User: The target is the capsular polysaccharide export protein KpsS from Burkholderiaceae: MAVRTLLRGRHHRQSEAVTRELLDCGRPYYLFPLQLNSDAQIIVHSPFDGVRDAIDQVIRSFAKHASQDATLVIKNHPFDTGLIEYRRFAMSLARAAGIDGRLRFIDSGHLPTLLQFSRGVVVVNSTVGLSALHHERPLMALGTAIYNMRGLTWQGGLDDFWSNSEPPNMVLYHAFLDYVMHHTQINGDFYTHTGIAMAVKGAVDRLDCVDA
The starting design is a 72-residue minibinder: SEEEAKEFMKKFKKNPELLDALDLTKLLVARSGNEEAKKKLKKFLRRMADYAEKVEGNIALRDYFEDALYFF

The two are predicted to dock like this:
Amino acid sequence: MAVRTLLRGRHHRQSEAVTRELLDCGRPYYLFPLQLNSDAQIIVHSPFDGVRDAIDQVIRSFAKHASQDATLVIKNHPFDTGLIEYRRFAMSLARAAGIDGRLRFIDSGHLPTLLQFSRGVVVVNSTVGLSALHHERPLMALGTAIYNMRGLTWQGGLDDFWSNSEPPNMVLYHAFLDYVMHHTQINGDFYTHTGIAMAVKGAVDRLDCVDA
Amino acid sequence: SEEEAKEFMKKFKKNPELLDALDLTKLLVARSGNEEAKKKLKKFLRRMADYAEKVEGNIALRDYFEDALYFF
């Protein structure tokens, strides 16, 4: 006899505890989800500059320009093999800027909930930015991204983001998604230029068939 | 199957950009209103989450795949 609900009930994720602690604190926070160096469009020959540079820029800007009652939450990427290095780097910068009590570096946390209740989100060009738009969060993209445009992301400087950011235009966001969907269906370029998404879709279809 | 989940996990580790493709795919499927595509993607995400936790002991990847389910 198996109790399948027991498996779900024993799903005590550390990420839920971290998320609950942040929400129970009641302080507003900005979320900075990290991405891999390759995803940050870093030159292959100097892979650490993009992520480290982004952490440096965000911490310095937050320390100087964000409201004193706000927290900066930096969430590590699940595939990141340099977790300890980014944590030490970020905490060192926070200490030097006098904000080590206002910075949280987490390697876990329920990302949808963290996005939903954030005051704003900063990314370089990660697809987590699209998830932030889905949750109607003010978003700053530091780098080039297909969603980085007026009406979806903050177009001013990072220093002004903390006090002047606005939520995305959701009509525009949905039109953007509709455009991407139609482009991939009609043009066929999605299969040839971004065949990775079709490989993922094909995998989903195969797993479904294997279950039969 | 577990064998197919293992193969896709190898692909994700070898090509981390596939996670970005998965992220976009989930948003498009959620927006599409296609209930059959949603059902298929949910099933895939649950199996990858289970594999990540139970076979590899990788809680961060398990959380990644489970977090994607919140779009449905």
């Amino acid at each position: 006899m198996a109790v399948r609900t027991l498996l779900r009930g024993r799903h005590h994720r550390q990420s839920e505890a971290v998320t609950r602690e942040l929400l129970d604190c009641g302080r507003p926070y900005y979320l900075f989800p990290l991405q891999l160096n390759s995803d940050a469009q870093i030159i292959v020959h100097s892979p650490f500059d993009g992520v480290r540079d982004a952490i440096d820029q965000v911490i310095r800007s937050f320390a100087k320009h964000a409201s004193q009652d706000a927290t900066l939450v930096i969430k590590n990427h699940p595939f990141d093999t340099g977790l300890i290095e980014y944590r030490r780097f970020a905490m060192s910068l926070a200490r030097a800027a006098g904000i080590d009590g206002r910075l949280r570096f987490i390697d876990s946390g329920h990302l949808p909930t963290l996005l939903q209740f954030s005051r704003g989100v900063v990314v370089v060009n990660s697809t987590v930015g699209l998830s932030a738009l889905h949750h109607e969060r003010p978003l700053m993209a530091l780098g080039t991204a297909i969603y980085n445009m007026r009406g979806l992301t903050w177009q001013g400087g990072l220093d002004d983001f903390w006090s002047n950011s606005e939520p995305p235009n959701m009509v525009l966001y949905h039109a953007f998604l509709d455009y991407v969907m139609h482009h991939t269906q009609i043009n066929g370029d999605f299969y040839t230029h971004t065949g990775i998404a079709m490989a993922v879709k094909g995998a989903v279809d195969r797993l479904d068939c294997v279950d039969a | 199957s577990e064998e197919e989940a293992k193969e896709f996990m190898k692909k994700f580790k070898k090509n981390p950009e596939l996670l970005d493709a998965l992220d976009l795919t989930k948003l498009l499927v959620a927006r599409s209103g296609n209930e059959e595509a949603k059902k298929k993607l949910k099933k895939f995400l649950r199996r990858m989450a289970d594999y990540a936790e139970k076979v590899e002991g990788n809680i961060a990847l398990r959380d990644y795949f489970e977090d994607a389910l919140y779009f449905f």
Where does it sit?

Advisor: Binder helix 2 lies along target Thr127, His134 and Met181. Helices 1 and 3 meet the target helix carrying Val204 and Asp211, while helix 4 reaches the target's Phe79 and His110 loops. All structures and outcomes here are a model's predictions, plausible but not verified by measurement.

User: What about proline in place of binder Leu41, which grazes target Val204, and alanine in place of Asp67, which touches target Pro112 and hydrogen-bonds to Leu111's backbone?

Advisor: Predicted affinity falls, and no reliable pose emerges. Proline may disrupt helix 3, and alanine cannot make that hydrogen bond, so either could be responsible.

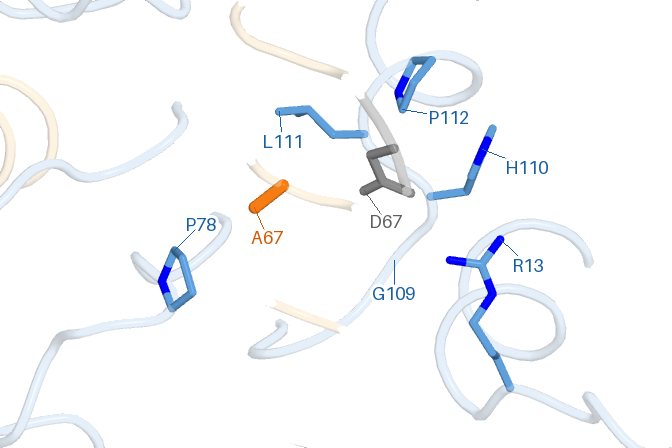
Alanine in place of Asp67, overlaid on the earlier pose near target Leu111 and Pro112 (old side chain gray, new orange, target blue). The close-ups each come from a single predicted structure, whose polar contacts are dashed; the text counts only contacts that most of the models share.

User: And tyrosine in place of Leu22 with tryptophan in place of Leu41? The leucines only brush target Val200 and Val204, respectively.

Advisor: This mutant is predicted to bind more weakly, and its placement is uncertain. One or both rings may be too bulky.

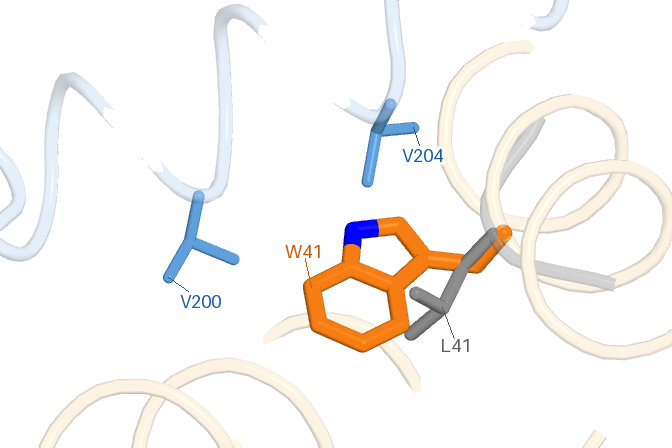
Tryptophan in place of Leu41, near target Val200 and Val204.

User: Take glutamate in place of Asp23, which hydrogen-bonds to target Thr127, and aspartate in place of Tyr70, which rests on target His110 and Pro112.

Advisor: Predicted affinity rises sharply, making this the incumbent, the design that further swaps build on. Glu23 still touches target Thr127 and hydrogen-bonds to Ser131. Asp70 forms a salt bridge with target Arg13 and a hydrogen bond with His110, despite Glu16's like charge nearby. Longer reach and charge pairing could both contribute.

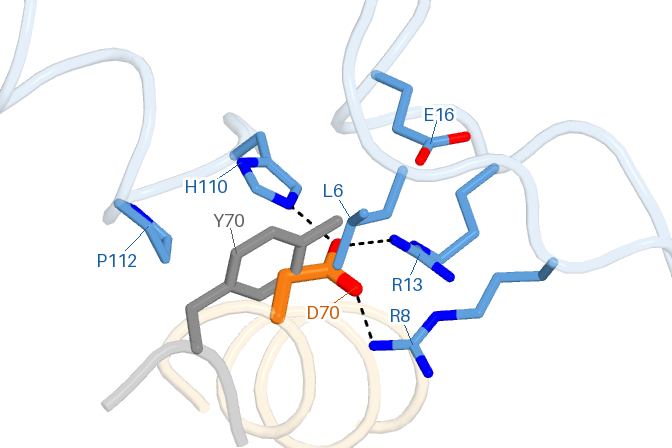
Aspartate in place of Tyr70, near target Arg13, Glu16 and His110.

User: What does aspartate in place of Leu41, at the edge of target Val204, do alone?

Advisor: Predicted affinity falls steeply, with no dependable pose. This position probably needs a hydrophobic side chain, perhaps to support the binder's own fold.

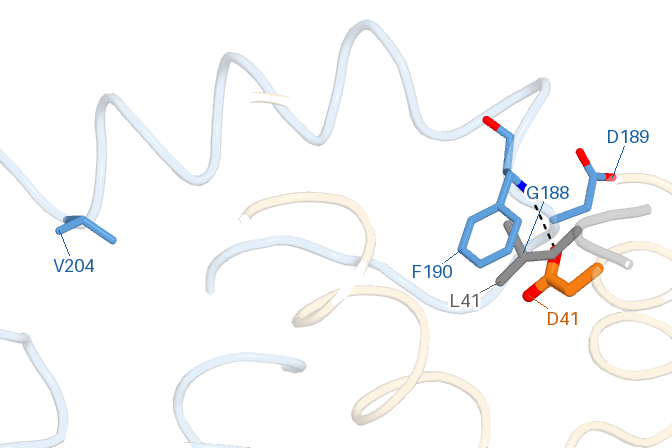
Aspartate in place of Leu41, near target Phe190 and Val204.

User: How about phenylalanine in place of that leucine, plus isoleucine in place of Leu61, which lies against target Phe79?

Advisor: The mutant is predicted to bind more tightly and becomes the incumbent. Phe41 makes no lasting target contact here. Ile61 stays on target Phe79, now joined by binder Tyr64 and Phe65. Better enclosure of that ring may explain the gain, though neither swap is isolated.

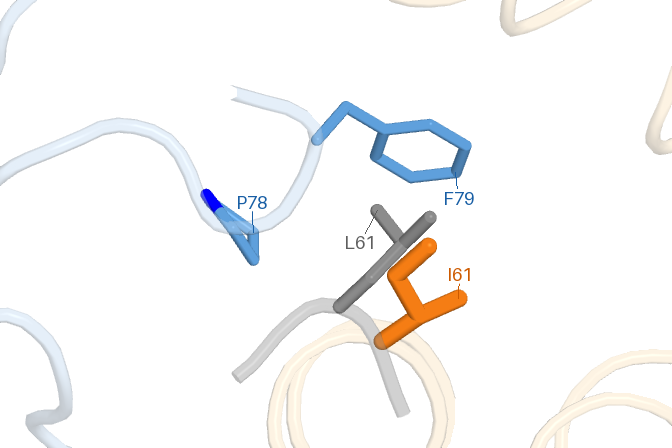
Isoleucine in place of Leu61, near target Pro78 and Phe79.

User: Binder Leu45 and Leu69 have no consistent target partners. What about phenylalanine in place of the former and glutamate in place of the latter?

Advisor: Predicted affinity falls. Neither new residue engages the target, but the binder shifts and its Asp20 loses some contact with target Ser126 and Thr127. Altered packing within the binder is a possible cause.

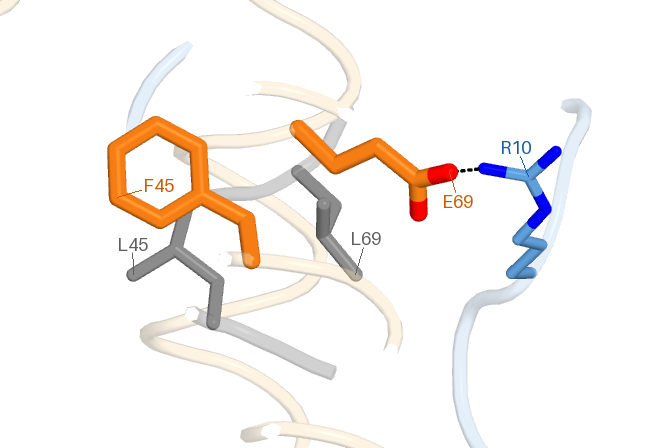
Glutamate in place of Leu69 and phenylalanine in place of Leu45, with target Arg10.

User: Consider leucine in place of Glu23, the partner of target Ser131, and valine in place of Leu28, which nestles against target Leu177, Val180 and Met181.

Advisor: This pair is predicted to bind much more weakly, and cannot be placed reliably. Leucine's side chain cannot hydrogen-bond, while valine is shorter and less suited to helices; either might loosen helix 2.

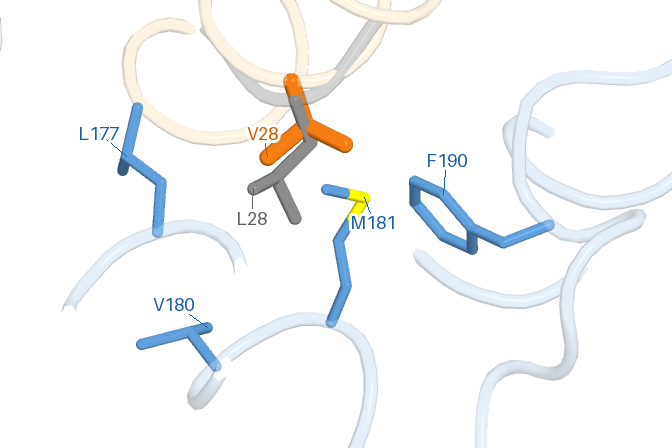
Valine in place of Leu28, overlaid on the earlier pose near target Leu177, Val180 and Met181.

User: And lysine in place of Glu7, which lacks a target partner, with glutamine in place of Arg31, which pairs with target Asp178 and lies across His174, Leu177 and Met181?

Advisor: Predicted affinity is essentially unchanged, so the incumbent stays. Gln31 keeps the packing and hydrogen-bonds to target His174 and Asp178, which may compensate for the salt bridge.

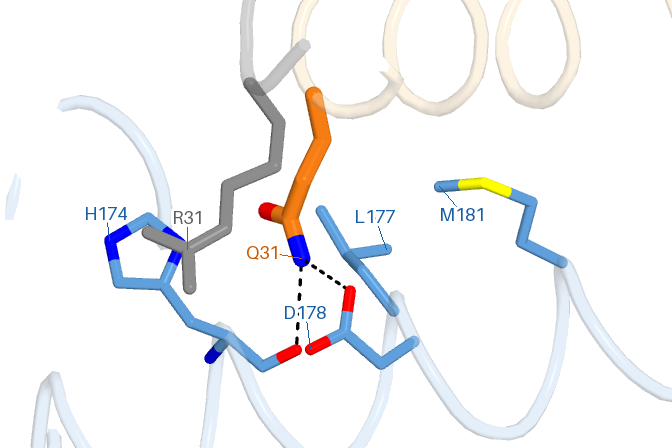
Glutamine in place of Arg31, near target His174 and Asp178.

User: Binder Leu27 sits against target Leu130, Ser131 and His134. What happens with phenylalanine in its place?

Advisor: Predicted affinity falls. The ring touches the same residues, but binder Asp20 loses hydrogen bonds to target Thr127. The extra bulk may nudge helix 2 outward.

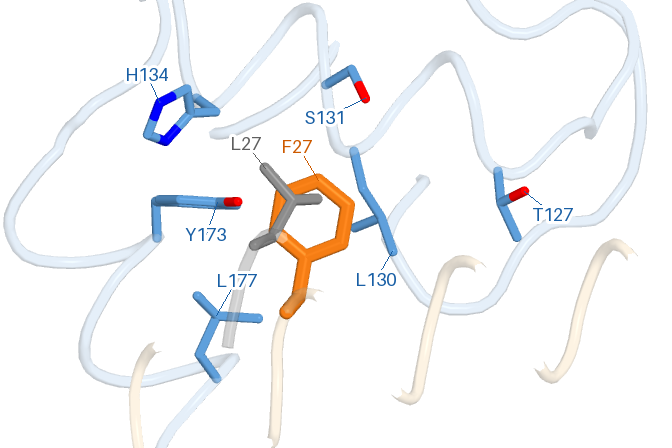
Phenylalanine in place of Leu27, near target Leu130, Ser131 and His134.

User: What about serine in place of Lys26, which skims target Ser131, and isoleucine in place of Asn34, a loop residue without a regular target contact?

Advisor: The mutant is predicted to bind far more weakly. Ser26 has no target partner, and Ile34 only grazes target Ile186 and Asn187. The pose moves and binder Asp20 loses contacts, though the local changes do not explain why.

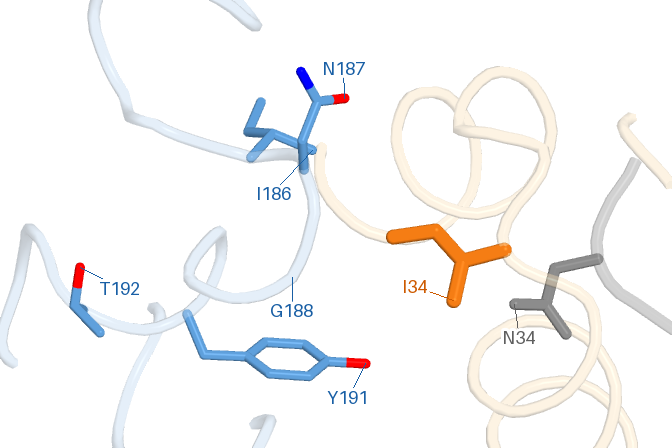
Isoleucine in place of Asn34, near target Ile186 and Asn187.

User: Suppose histidine goes in place of Lys40, currently without a firm target contact, and leucine in place of Ile61, on target Phe79.

Advisor: Predicted affinity falls. His40 finds no partner and Leu61 still touches target Phe79, but the pose shifts and binder Lys13 and Tyr64 leave that ring. This hints that isoleucine fits better, although His40 could also be responsible.

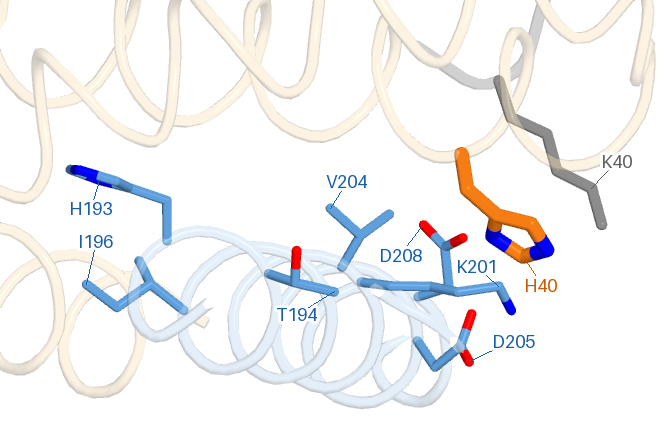
Histidine in place of Lys40, near target Val204, Asp205 and Asp208.

User: And leucine in place of Ala60, which touches target Pro78 from helix 4?

Advisor: Predicted affinity rises, and this mutant takes over as the incumbent. Leu60 lies against target Asp107 and Ser108, probably covering loop surface beyond alanine's reach.

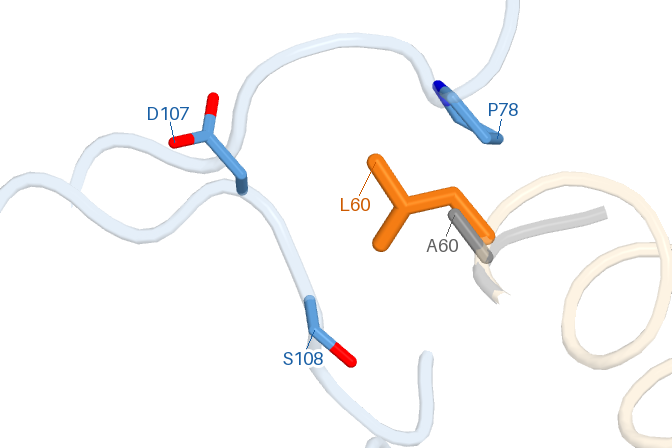
Leucine in place of Ala60, near target Pro78, Asp107 and Ser108.

User: How about tyrosine in place of Leu27, against target Leu130, Ser131 and His134, with alanine in place of Ile59, which brushes target Gln14?

Advisor: There is a large fall in predicted affinity. Tyr27 keeps those neighbors and adds a hydrogen bond to target Ser131, while Ala59 makes no stable contact. Binder Asp20 loses contacts, as with Phe27, suggesting that rings crowd this spot, though Ala59 may contribute.

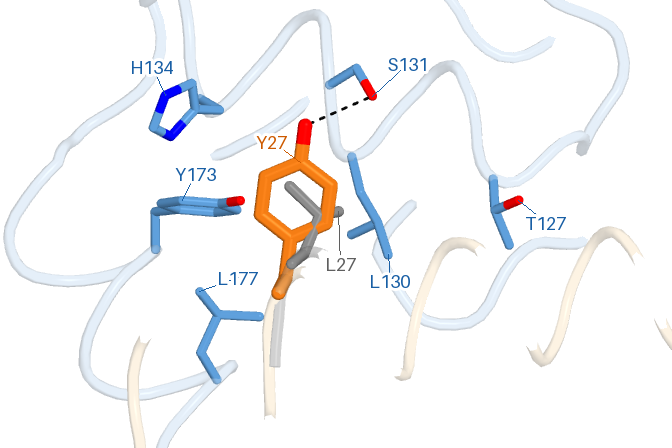
Tyrosine in place of Leu27, near target Leu130, Ser131 and His134.

User: Binder Asp20 touches target Ser126 and hydrogen-bonds to Thr127; binder Lys43 pairs with target Asp208 and Asp211. What about glutamate in place of each?

Advisor: Predicted affinity holds about level, and neither swap is kept. Glu20 preserves the hydrogen bonds, while Glu43 loses both salt bridges. Those bridges may be dispensable, unless Glu20 offsets their loss.

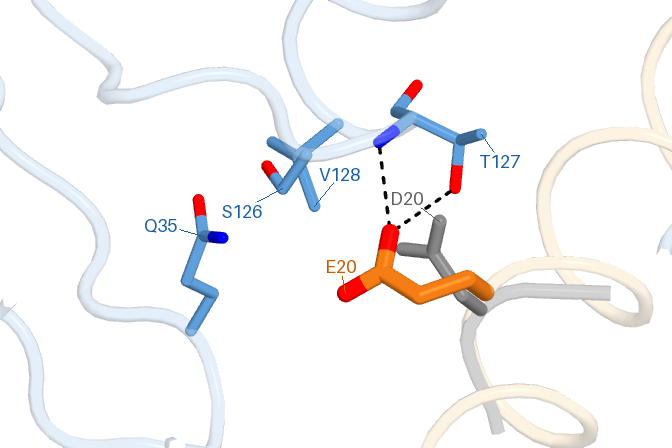
Glutamate in place of Asp20, near target Ser126 and Thr127.

User: And leucine in place of both that lysine and Arg47, which also pairs with target Asp211?

Advisor: The result is predicted to bind more weakly. Neither leucine holds on to the target. Helix 3 may need at least one positive charge facing this acidic patch.

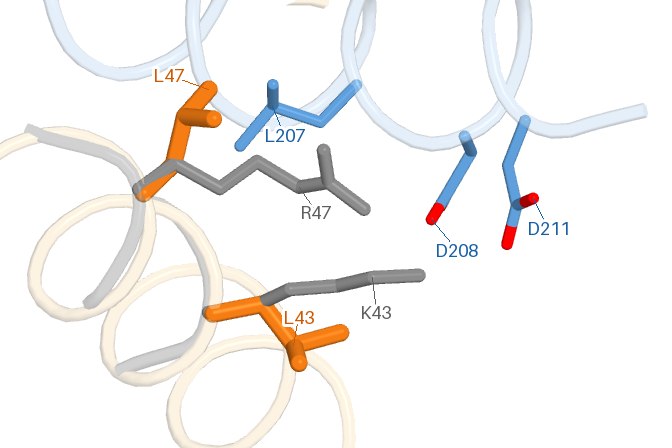
Leucine in place of Lys43 and Arg47, near target Asp208 and Asp211.

User: Take serine in place of Arg31, which spans target His174, Leu177, Asp178 and Met181, and glutamate in place of Lys40, now touching target Asp208.

Advisor: Predicted affinity falls a long way. Ser31 scarcely reaches target Leu177, Glu40 has no partner, and the binder shifts. Lost packing and charge pairing at 31 could be the cause, as could repulsion between Glu40 and the acidic patch.

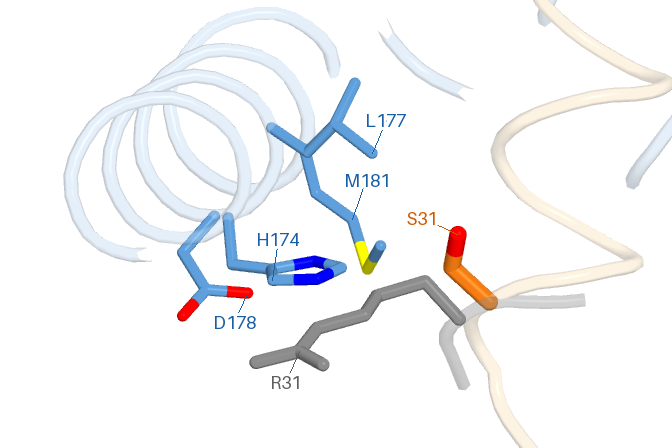
Serine in place of Arg31, near target Leu177 and Asp178.

User: What about phenylalanine in place of Leu60, on target Asp107 and Ser108, with arginine in place of Glu66, which forms a salt bridge with target Arg13?

Advisor: It is predicted to bind more weakly. Phe60 adds contacts with target Arg8, His11, His12 and Pro78, but Arg66 loses target Arg13, and binder Leu27 slips off target Ser131 and His134. The charge reversal may outweigh the added packing, or the ring may itself displace the binder.

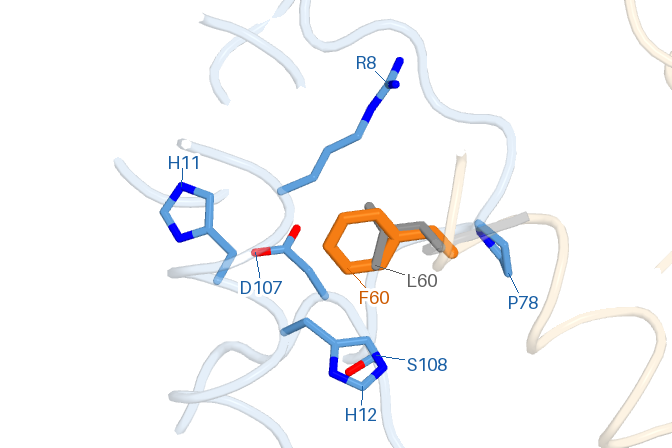
Phenylalanine in place of Leu60, near target His11, Pro78 and Asp107.

User: Which design comes out best overall?

Advisor: The incumbent carrying Glu23, Phe41, Leu60, Ile61 and Asp70 is predicted to bind much more tightly than the start, with a confidently modelled interface. Its sequence is: SEEEAKEFMKKFKKNPELLDALELTKLLVARSGNEEAKKKFKKFLRRMADYAEKVEGNILIRDYFEDALDFF

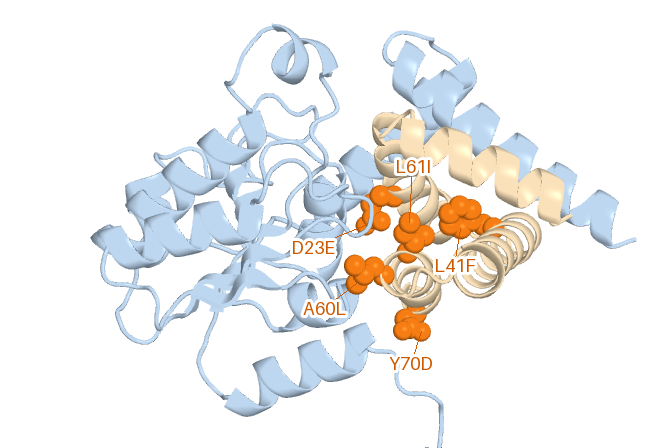
The final complex, with the target pale blue, the binder pale orange and the changed side chains as orange spheres.

User: So what does this target want from a binder?

Advisor: On helix 2, the predictions favor acidic residues at 20 and 23 that hydrogen-bond to target Thr127 and Ser131, leucines at 27 and 28, and a long polar side chain, arginine or glutamine, at 31.

On helix 4, they favor leucine at 60, hydrophobic residues at 61, 64 and 65 around target Phe79, and acids at 66, 67 and 70 around target Arg13. On helix 3, they favor some positive charge facing target Asp211, and leucine or phenylalanine at 41, which rests on target Val204 in the final model.

They disfavor aspartate at 41 and aromatic rings at 27. Paired swaps also suggest avoiding proline or tryptophan at 41, shorter side chains at 28 and 31, and loss of the acids at 23 and 66.